# Designing a nanobody against a viral A-type inclusion protein

The target is the viral A-type inclusion protein from Phaeodactylibacter sp.

Target sequence: MQTRMLTLSLALMLLAAACSNGGQSSQAEEEKFTTEQQTAQQAAFQKMMAVHDVAMEKIIEMNRLARSLKPYLDSLDDKRQLEEVNLAITRLETADEAMMQWMANSPKLGKLRDTLQHEQIIALLENEEKNIDKIGEEMTSSLENGKAVLANIQEPQKEN

Starting nanobody, numbered sequentially along the chain: EVQLVESGGGLVQAGGSLRLSCAASGFTVSDAPSYWYRQAPGKEREWVAAINYRGNTFYADSVKGRFTISRDNSKNTVYLQMNSLKPEDTAVYYCNVLDSSRGDKGEKYWGQGTQVTVSS

Computed backbone of the complex, before any changes:
Amino acid sequence: MQTRMLTLSLALMLLAAACSNGGQSSQAEEEKFTTEQQTAQQAAFQKMMAVHDVAMEKIIEMNRLARSLKPYLDSLDDKRQLEEVNLAITRLETADEAMMQWMANSPKLGKLRDTLQHEQIIALLENEEKNIDKIGEEMTSSLENGKAVLANIQEPQKEN
Amino acid sequence: EVQLVESGGGLVQAGGSLRLSCAASGFTVSDAPSYWYRQAPGKEREWVAAINYRGNTFYADSVKGRFTISRDNSKNTVYLQMNSLKPEDTAVYYCNVLDSSRGDKGEKYWGQGTQVTVSS
Repeated sequence: MQTRMLTLSLALMLLAAACSNGGQSSQAEEEKFTTEQQTAQQAAFQKMMAVHDVAMEKIIEMNRLARSLKPYLDSLDDKRQLEEVNLAITRLETADEAMMQWMANSPKLGKLRDTLQHEQIIALLENEEKNIDKIGEEMTSSLENGKAVLANIQEPQKEN
Repeated sequence: EVQLVESGGGLVQAGGSLRLSCAASGFTVSDAPSYWYRQAPGKEREWVAAINYRGNTFYADSVKGRFTISRDNSKNTVYLQMNSLKPEDTAVYYCNVLDSSRGDKGEKYWGQGTQVTVSS
């Protein structure tokens, strides 16, 4: 006979783990998903949000850099430098806005549980994790580019 | 010291309107990205709206077209105008501001929240 059936203490531990799961899953509709499925959904959601939270740490530096670059639009004479500054600002601001748009459309785990099956929820959360990761990569890349542009402007020019 | 004080919540019938205020002290909101979040009992805090340092506004899909975030620099205050309220909007509403002008690393400044209750 199955040794798993004789390990009723494991079933009791699973029930205790289910009781220790706090949060939004205390609704009357929680029985749509098993405890294992709810745990996997929460983990996928938290992983997606961890990527988002790390990327959000760059917002302040991105804003400062864009603000530092903007006065040069009024003070530089060289057409190539002006184009580089304008593009650097545009990349920083576009990445900032992409993060805000992702937040506007980001999944709400409770709503997903109301409308989707388990496999659909996991696939959606994993896809949105990839989308937010791409946004975070552009935030990083725009920062690196903007810093390089600022450094080049602040070095002595050899124009005369 | 940054301080944020939310106000303007209350009890309202479905379809009604409320205007929330978030008065800031200790920094100028004109250069800070500002956010509204809400949290219903037993649920995770969710983002509702943002206004970035340039003044562009962004909204969660659930409130788009009904809510408007704005900023009044002369009063150092961020607002959330809430129209066509639904029972699902019932929550404590928090403003959150990322103050970069004081050298902070994006430290979150939160108020204590203001309760919005929408009855059917």

Every structure and binding verdict here is a computed prediction, not a measurement.

## p.Tyr35Lys, p.Tyr53Ser and p.Asp104Thr

Is this variant better, worse or tied with the starting nanobody? Far worse, by prediction. In the parent sequence (the best design so far), CDR1's Tyr35 rests on target Met56 and Met100, while CDR2's Tyr53 lies against target Asn63, Arg67 and Glu93, hydrogen bonding to the last. CDR3's Asp104 is peripheral. The variant finds no reliable docking position, plausibly because two aromatic contacts disappear together.

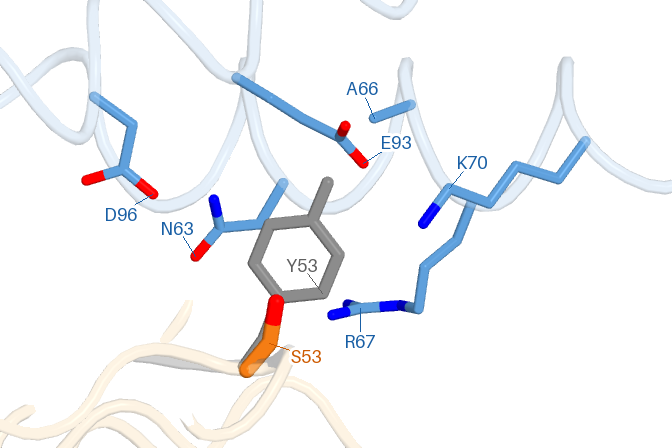
p.Tyr53Ser on the parent's pose near target Asn63, Arg67 and Glu93, with the old side chain gray, the new orange and the target blue. Here and below, any dashes link polar atoms that lie close in one sampled model; the description keeps to bonds found in a majority of the models.

## p.Ser100Arg

Would arginine here bind better or worse than the parent sequence? Neither; predicted binding is about the same. Ser100, in CDR3, hydrogen bonds to target Arg64 and Arg67. Arginine instead lies against target Glu57, and the nanobody shifts. New contacts, including a salt bridge from binder Asp31 to target Arg67, may offset those lost. Ser100 stays.

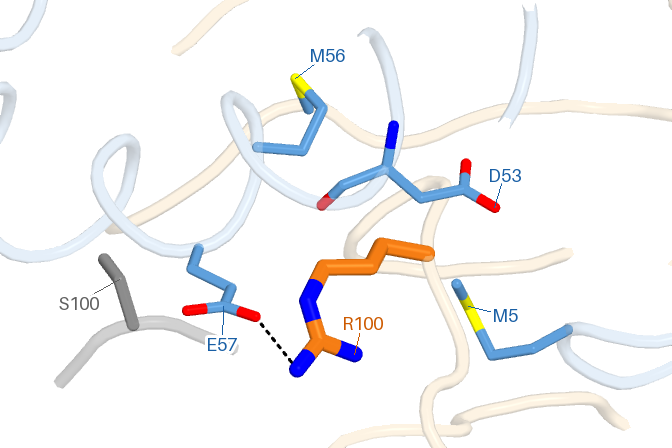
p.Ser100Arg near target Met56 and Glu57, with the old binder overlaid on the new pose.

## p.Pro33Ala

Is this CDR1 mutation favourable or unfavourable? It is predicted to be favourable. Pro33 only grazes target Ile59 and Asn63, and alanine grazes just Asn63. Meanwhile, binder Ser100 settles against target Asn63 and Arg64, giving up a backbone hydrogen bond to Arg64. Removing proline's rigid ring may let the loops seat differently. Ala33 joins the parent sequence.

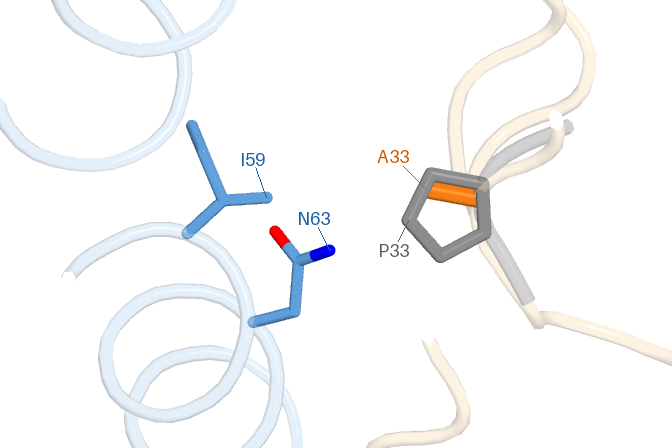
p.Pro33Ala beside target Ile59 and Asn63.

## p.Tyr59Trp and p.Ser101Trp

Are two tryptophans a gain or a loss? Seemingly a large loss in modelled binding. CDR2 position 59 hardly reaches target Ala104 with either side chain. In CDR3, Trp101 leans on target Arg67, which serine only brushed, and binder Ser100 regains its backbone bond to target Arg64. These added contacts do not explain the drop.

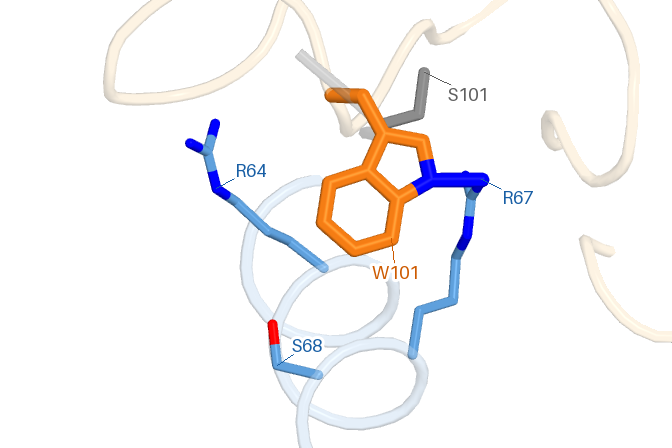
p.Ser101Trp near target Arg64 and Arg67, with the old binder overlaid on the new pose.

## p.Asp31Tyr, p.Tyr59Leu and p.Ser100Ala

Do these mutations hurt binding? Yes, they are predicted to. In CDR1, Tyr31 lies against target Arg67 but lacks Asp31's backbone hydrogen bond to it. Ala100 keeps serine's contact with target Ile60 while losing Asn63, Arg64 and the bonds to Arg67. Binder position 59 remains marginal. Losing the bonds to Arg67 is a plausible cause.

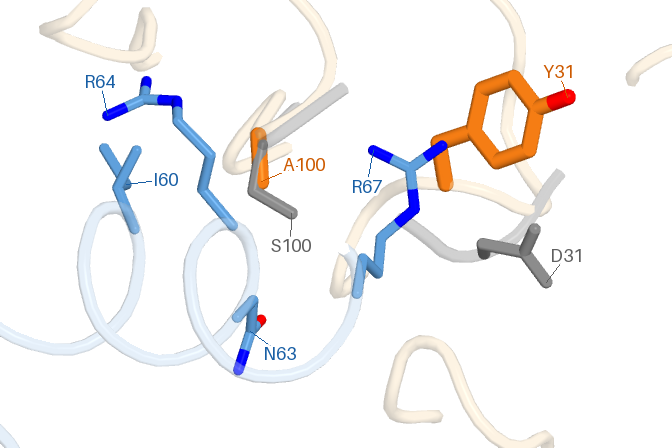
p.Ser100Ala and p.Asp31Tyr near target Ile60 and Arg67, with the old binder overlaid on the new pose.

## p.Arg54Lys and p.Lys108Glu

Better, worse or a tie? Better, the prediction says. Lys54, in CDR2, preserves arginine's salt bridges to target Glu93 and Glu97. In CDR3, Lys108 only skimmed target Ile60, whereas Glu108 pairs with the oppositely charged target Arg4. Binder Asn52 also gains a hydrogen bond to target Glu97, and binder Tyr53 reaches target Ala66. Both mutations carry forward, with the credit undivided.

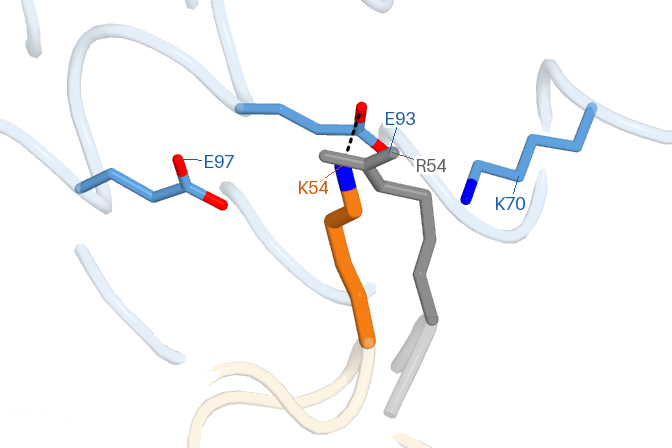
p.Arg54Lys beside target Lys70, Glu93 and Glu97.

## p.Asn56Lys

Would this variant bind better or worse than the new parent sequence? About equally, by prediction. CDR2's Asn56 hydrogen bonds to target Glu97, and lysine turns that into a salt bridge. However, binder Asn52 loses its own bond to Glu97, so one interaction may simply replace another. The parent sequence stands.

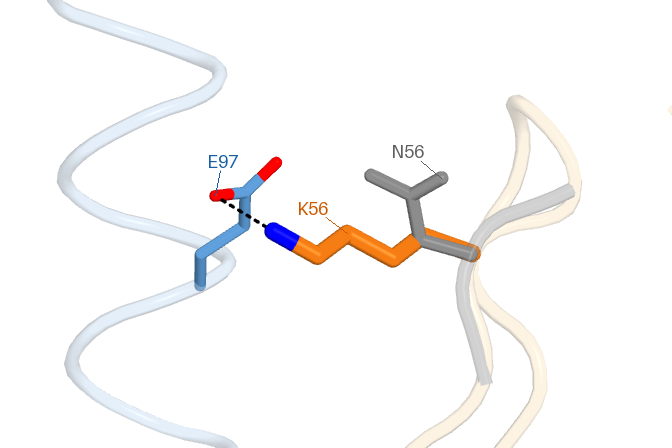
p.Asn56Lys beside target Glu97.

## p.Lys54Arg and p.Asn56Lys

Is this pair favourable or unfavourable? It looks neutral in the prediction. Arg54 keeps both glutamate salt bridges but sits near the like-charged target Lys70. Lys56 again bridges to target Glu97, while binder Asn52, Tyr53 and Ser100 each lose a contact. Extra positive charge seems to buy nothing overall, and the pair is not kept.

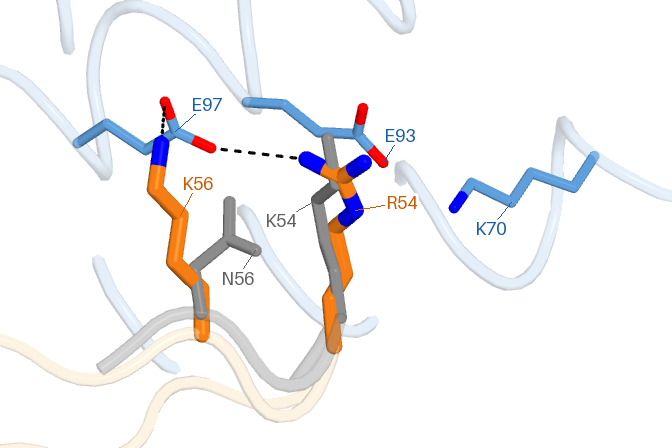
p.Lys54Arg and p.Asn56Lys near target Lys70, Glu93 and Glu97.

## p.Lys54Phe, p.Asp99Arg and p.Gly106Ile

Is this variant a gain or a loss? Apparently a heavy loss in predicted binding. No dependable pose emerges. Phenylalanine cannot supply Lys54's salt bridges to target Glu93 and Glu97. Asp99 and Gly106 only skirt the target near Ile60, but replacing them could reshape CDR3, so the blame cannot be assigned.

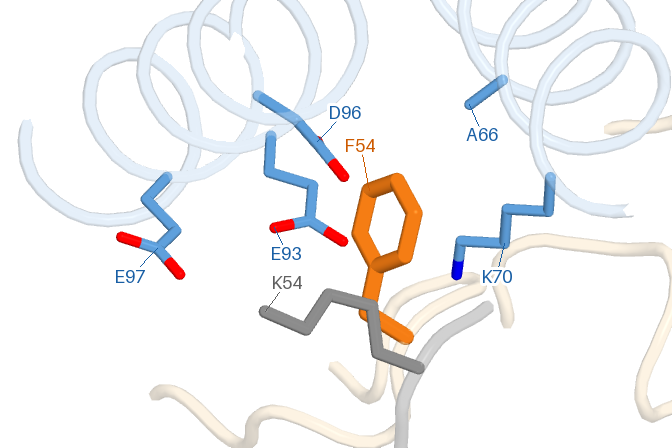
p.Lys54Phe near target Lys70, Glu93 and Glu97.

## p.Tyr53Ser, p.Ser100Thr and p.Gly106Glu

Does this combination hurt binding? Yes, severely, in the model. Ser53 loses tyrosine's snug fit against target Asn63, Ala66 and Glu93, along with the hydrogen bond to Glu93. Thr100 still meets target Asn63 and Arg64 but no longer bonds to Arg67. The nanobody shifts, and new contacts, including Glu106 against target Ile60, apparently cannot compensate.

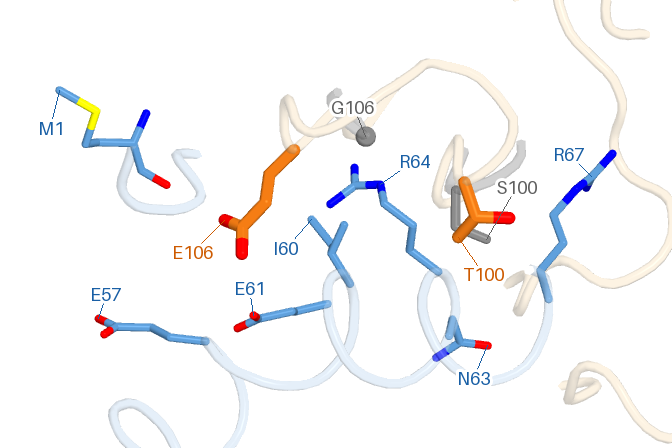
p.Ser100Thr and p.Gly106Glu near target Ile60, Asn63, Arg64 and Arg67.

## p.Leu98Thr, p.Ser101Asn and p.Gly106Ile

Is this CDR3 variant better, worse or tied? Far worse, as computed. Leu98 normally nestles against target Ile59 and Ile60, while binder Ser101 and Gly106 make only glancing contact. The variant has no trustworthy pose. Smaller, more polar threonine may cover the isoleucines poorly, and losing glycine may restrict the loop.

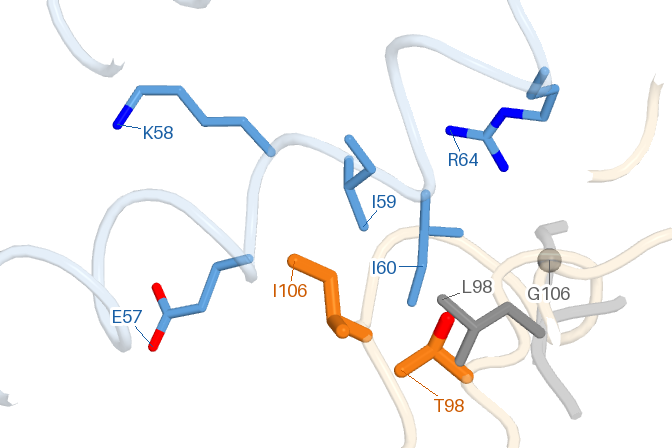
p.Leu98Thr and p.Gly106Ile near target Ile59, Ile60 and Arg64.

## p.Tyr35Glu, p.Ser100Tyr and p.Glu108His

Would these mutations bind better or worse than the parent sequence? Much worse, by prediction. Glu35 scarcely reaches target Met56 and Met100, greasy partners ill suited to a charge. Tyr100 contacts target Ile60 instead of bonding to Arg67, and His108 drops the salt bridge to target Arg4. With three interactions weakened and the pose shifted, no single cause stands out.

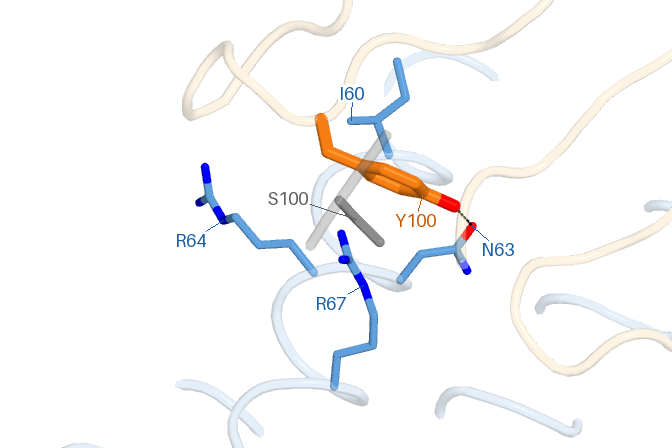
p.Ser100Tyr near target Ile60, Asn63, Arg64 and Arg67.

## p.Lys54Arg and p.Lys105Arg

Are these arginines favourable or unfavourable? Unfavourable for predicted binding. Position 54 keeps its salt bridges, and CDR3 position 105 only brushes target Arg64 either way. Binder Asn52 loses its bond to target Glu97, and binder Tyr53 leaves target Ala66. Those losses also occur in the neutral p.Lys54Arg and p.Asn56Lys variant, so they do not fully explain this result.

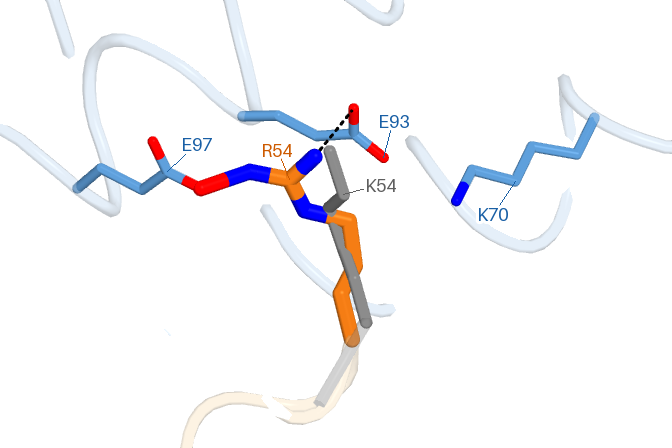
p.Lys54Arg beside target Lys70, Glu93 and Glu97.

## p.Tyr53Gly and p.Phe58Tyr

Is this CDR2 pair a gain or a loss? Seemingly a steep loss in computed binding. The variant cannot be placed with confidence. Glycine removes the whole Tyr53 side chain, while tyrosine adds a hydroxyl where Phe58 meets target Glu97 and Met100. The missing ring is the likelier cause, though neither mutation is tested alone.

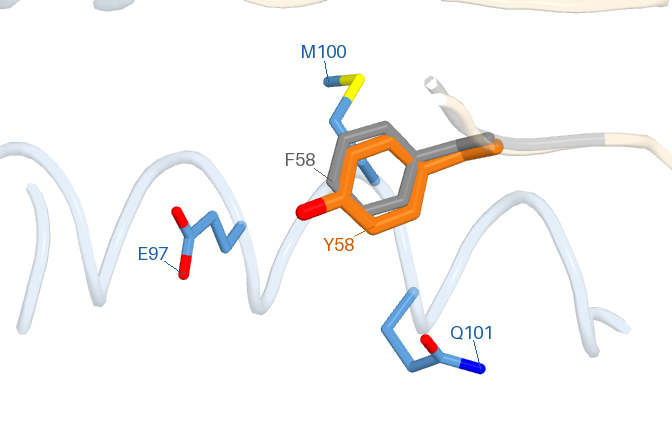
p.Phe58Tyr near target Glu97, Met100 and Gln101.

## p.Tyr35Ile, p.Lys54Arg and p.Asn56Lys

Does this trio hurt binding? No, it is predicted to help. Arg54 and Lys56 form their familiar salt bridges to the target glutamates. That pair is neutral on the same parent sequence, which points to Ile35 as the difference. Yet isoleucine only grazes target Met56 and Met103, touching less than tyrosine did. The contacts do not explain the gain, though a compact, nonpolar side chain may fit more comfortably. All three carry forward.

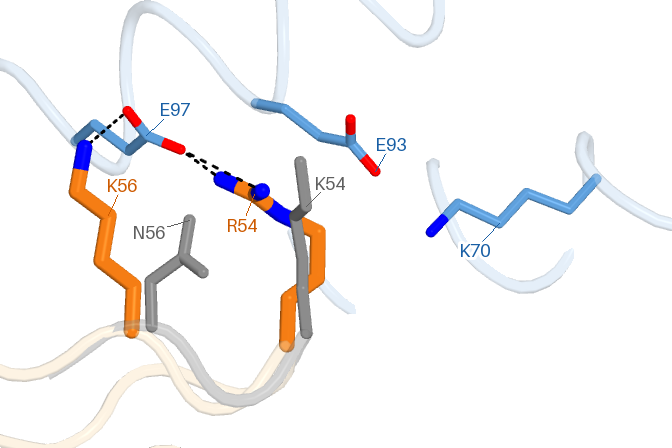
p.Lys54Arg and p.Asn56Lys beside target Lys70, Glu93 and Glu97.

## p.Asn52Ser, p.Tyr53Thr and p.Leu98Phe

Better, worse or a tie? Far worse, according to the prediction. Ser52 hydrogen bonds to target Glu97 where asparagine bonded to Asp96. Thr53 loses the bond to target Glu93, and Phe98 leaves target Ile59 and Ile60 for Met56. The pose shifts and binder Lys56 loses its salt bridge, suggesting disruption across both CDR2 and CDR3.

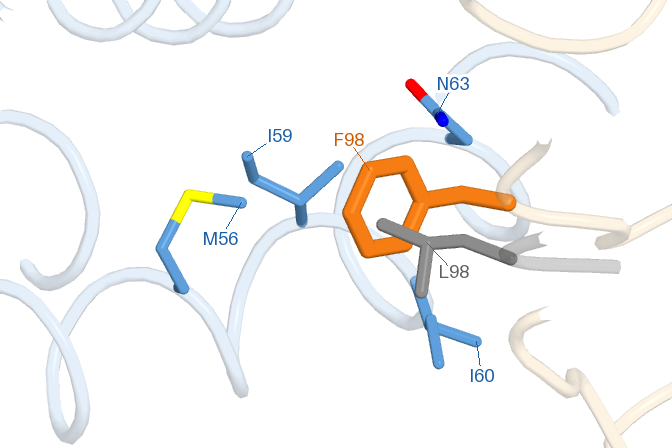
p.Leu98Phe near target Met56, Ile59 and Ile60.

## p.Ser100Lys

Would lysine here bind better or worse than the parent sequence? Much worse, the model predicts. Ser100 fits against target Ile60, Asn63 and Arg64 and hydrogen bonds to Arg67; lysine retains only Ile60. The nanobody shifts, breaking contacts from binder Glu44 to target Gln42 and binder Leu98 to target Ile59. Charge alone is an unlikely explanation, since arginine ties on the starting nanobody, where new contacts may compensate.

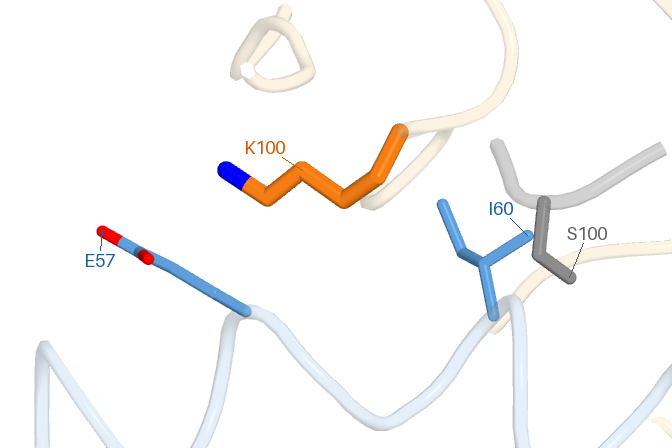
p.Ser100Lys near target Glu57 and Ile60, with the old binder overlaid on the new pose.

## The resulting nanobody

The best design carries p.Pro33Ala, p.Tyr35Ile, p.Asn56Lys and p.Lys108Glu, with position 54 back at arginine. It is predicted to bind far better than the start, through a confidently modelled interface.

Final sequence: EVQLVESGGGLVQAGGSLRLSCAASGFTVSDAASIWYRQAPGKEREWVAAINYRGKTFYADSVKGRFTISRDNSKNTVYLQMNSLKPEDTAVYYCNVLDSSRGDKGEEYWGQGTQVTVSS

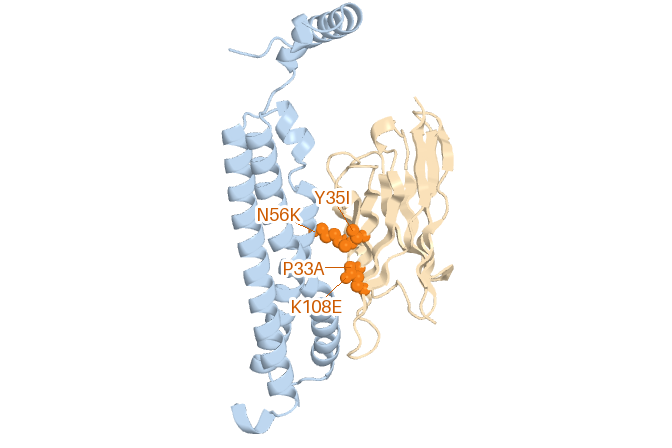
The final complex, with the target pale blue, the binder pale orange and side chains that differ from the start as orange spheres.

## What this target wants

The predictions favor a CDR2 that complements the target's acidic patch: arginine or lysine at 54 for Glu93 and Glu97, lysine or asparagine at 56 for Glu97, and Asn52 bonding to Asp96. Tyr53 reaches target Asn63 and Glu93, and every variant shrinking it fares far worse, although always alongside other mutations. Binder Phe58 covers target Glu97 and Met100.

In CDR3, they favor hydrophobic Leu98 against target Ile59 and Ile60, and small, polar Ser100 bonding to target Arg67. Glu108 arrives with an improvement, but its salt bridge is not among the final design's main contacts. In CDR1, compact nonpolar Ala33 and Ile35 do well despite touching little.

The framework contributes too, though no variant tests it: Glu44 bonds to target Gln42 and Gln46, Glu46 meets target Lys108, and Trp47 rests on target Met103 and Ala104.

The clearest single mutation to avoid is p.Ser100Lys. On evidence from combined mutations, the predictions also discourage charge at binder position 35, losing the positive charge at 54, replacing Leu98 or Gly106, and pairing tryptophans at 59 and 101.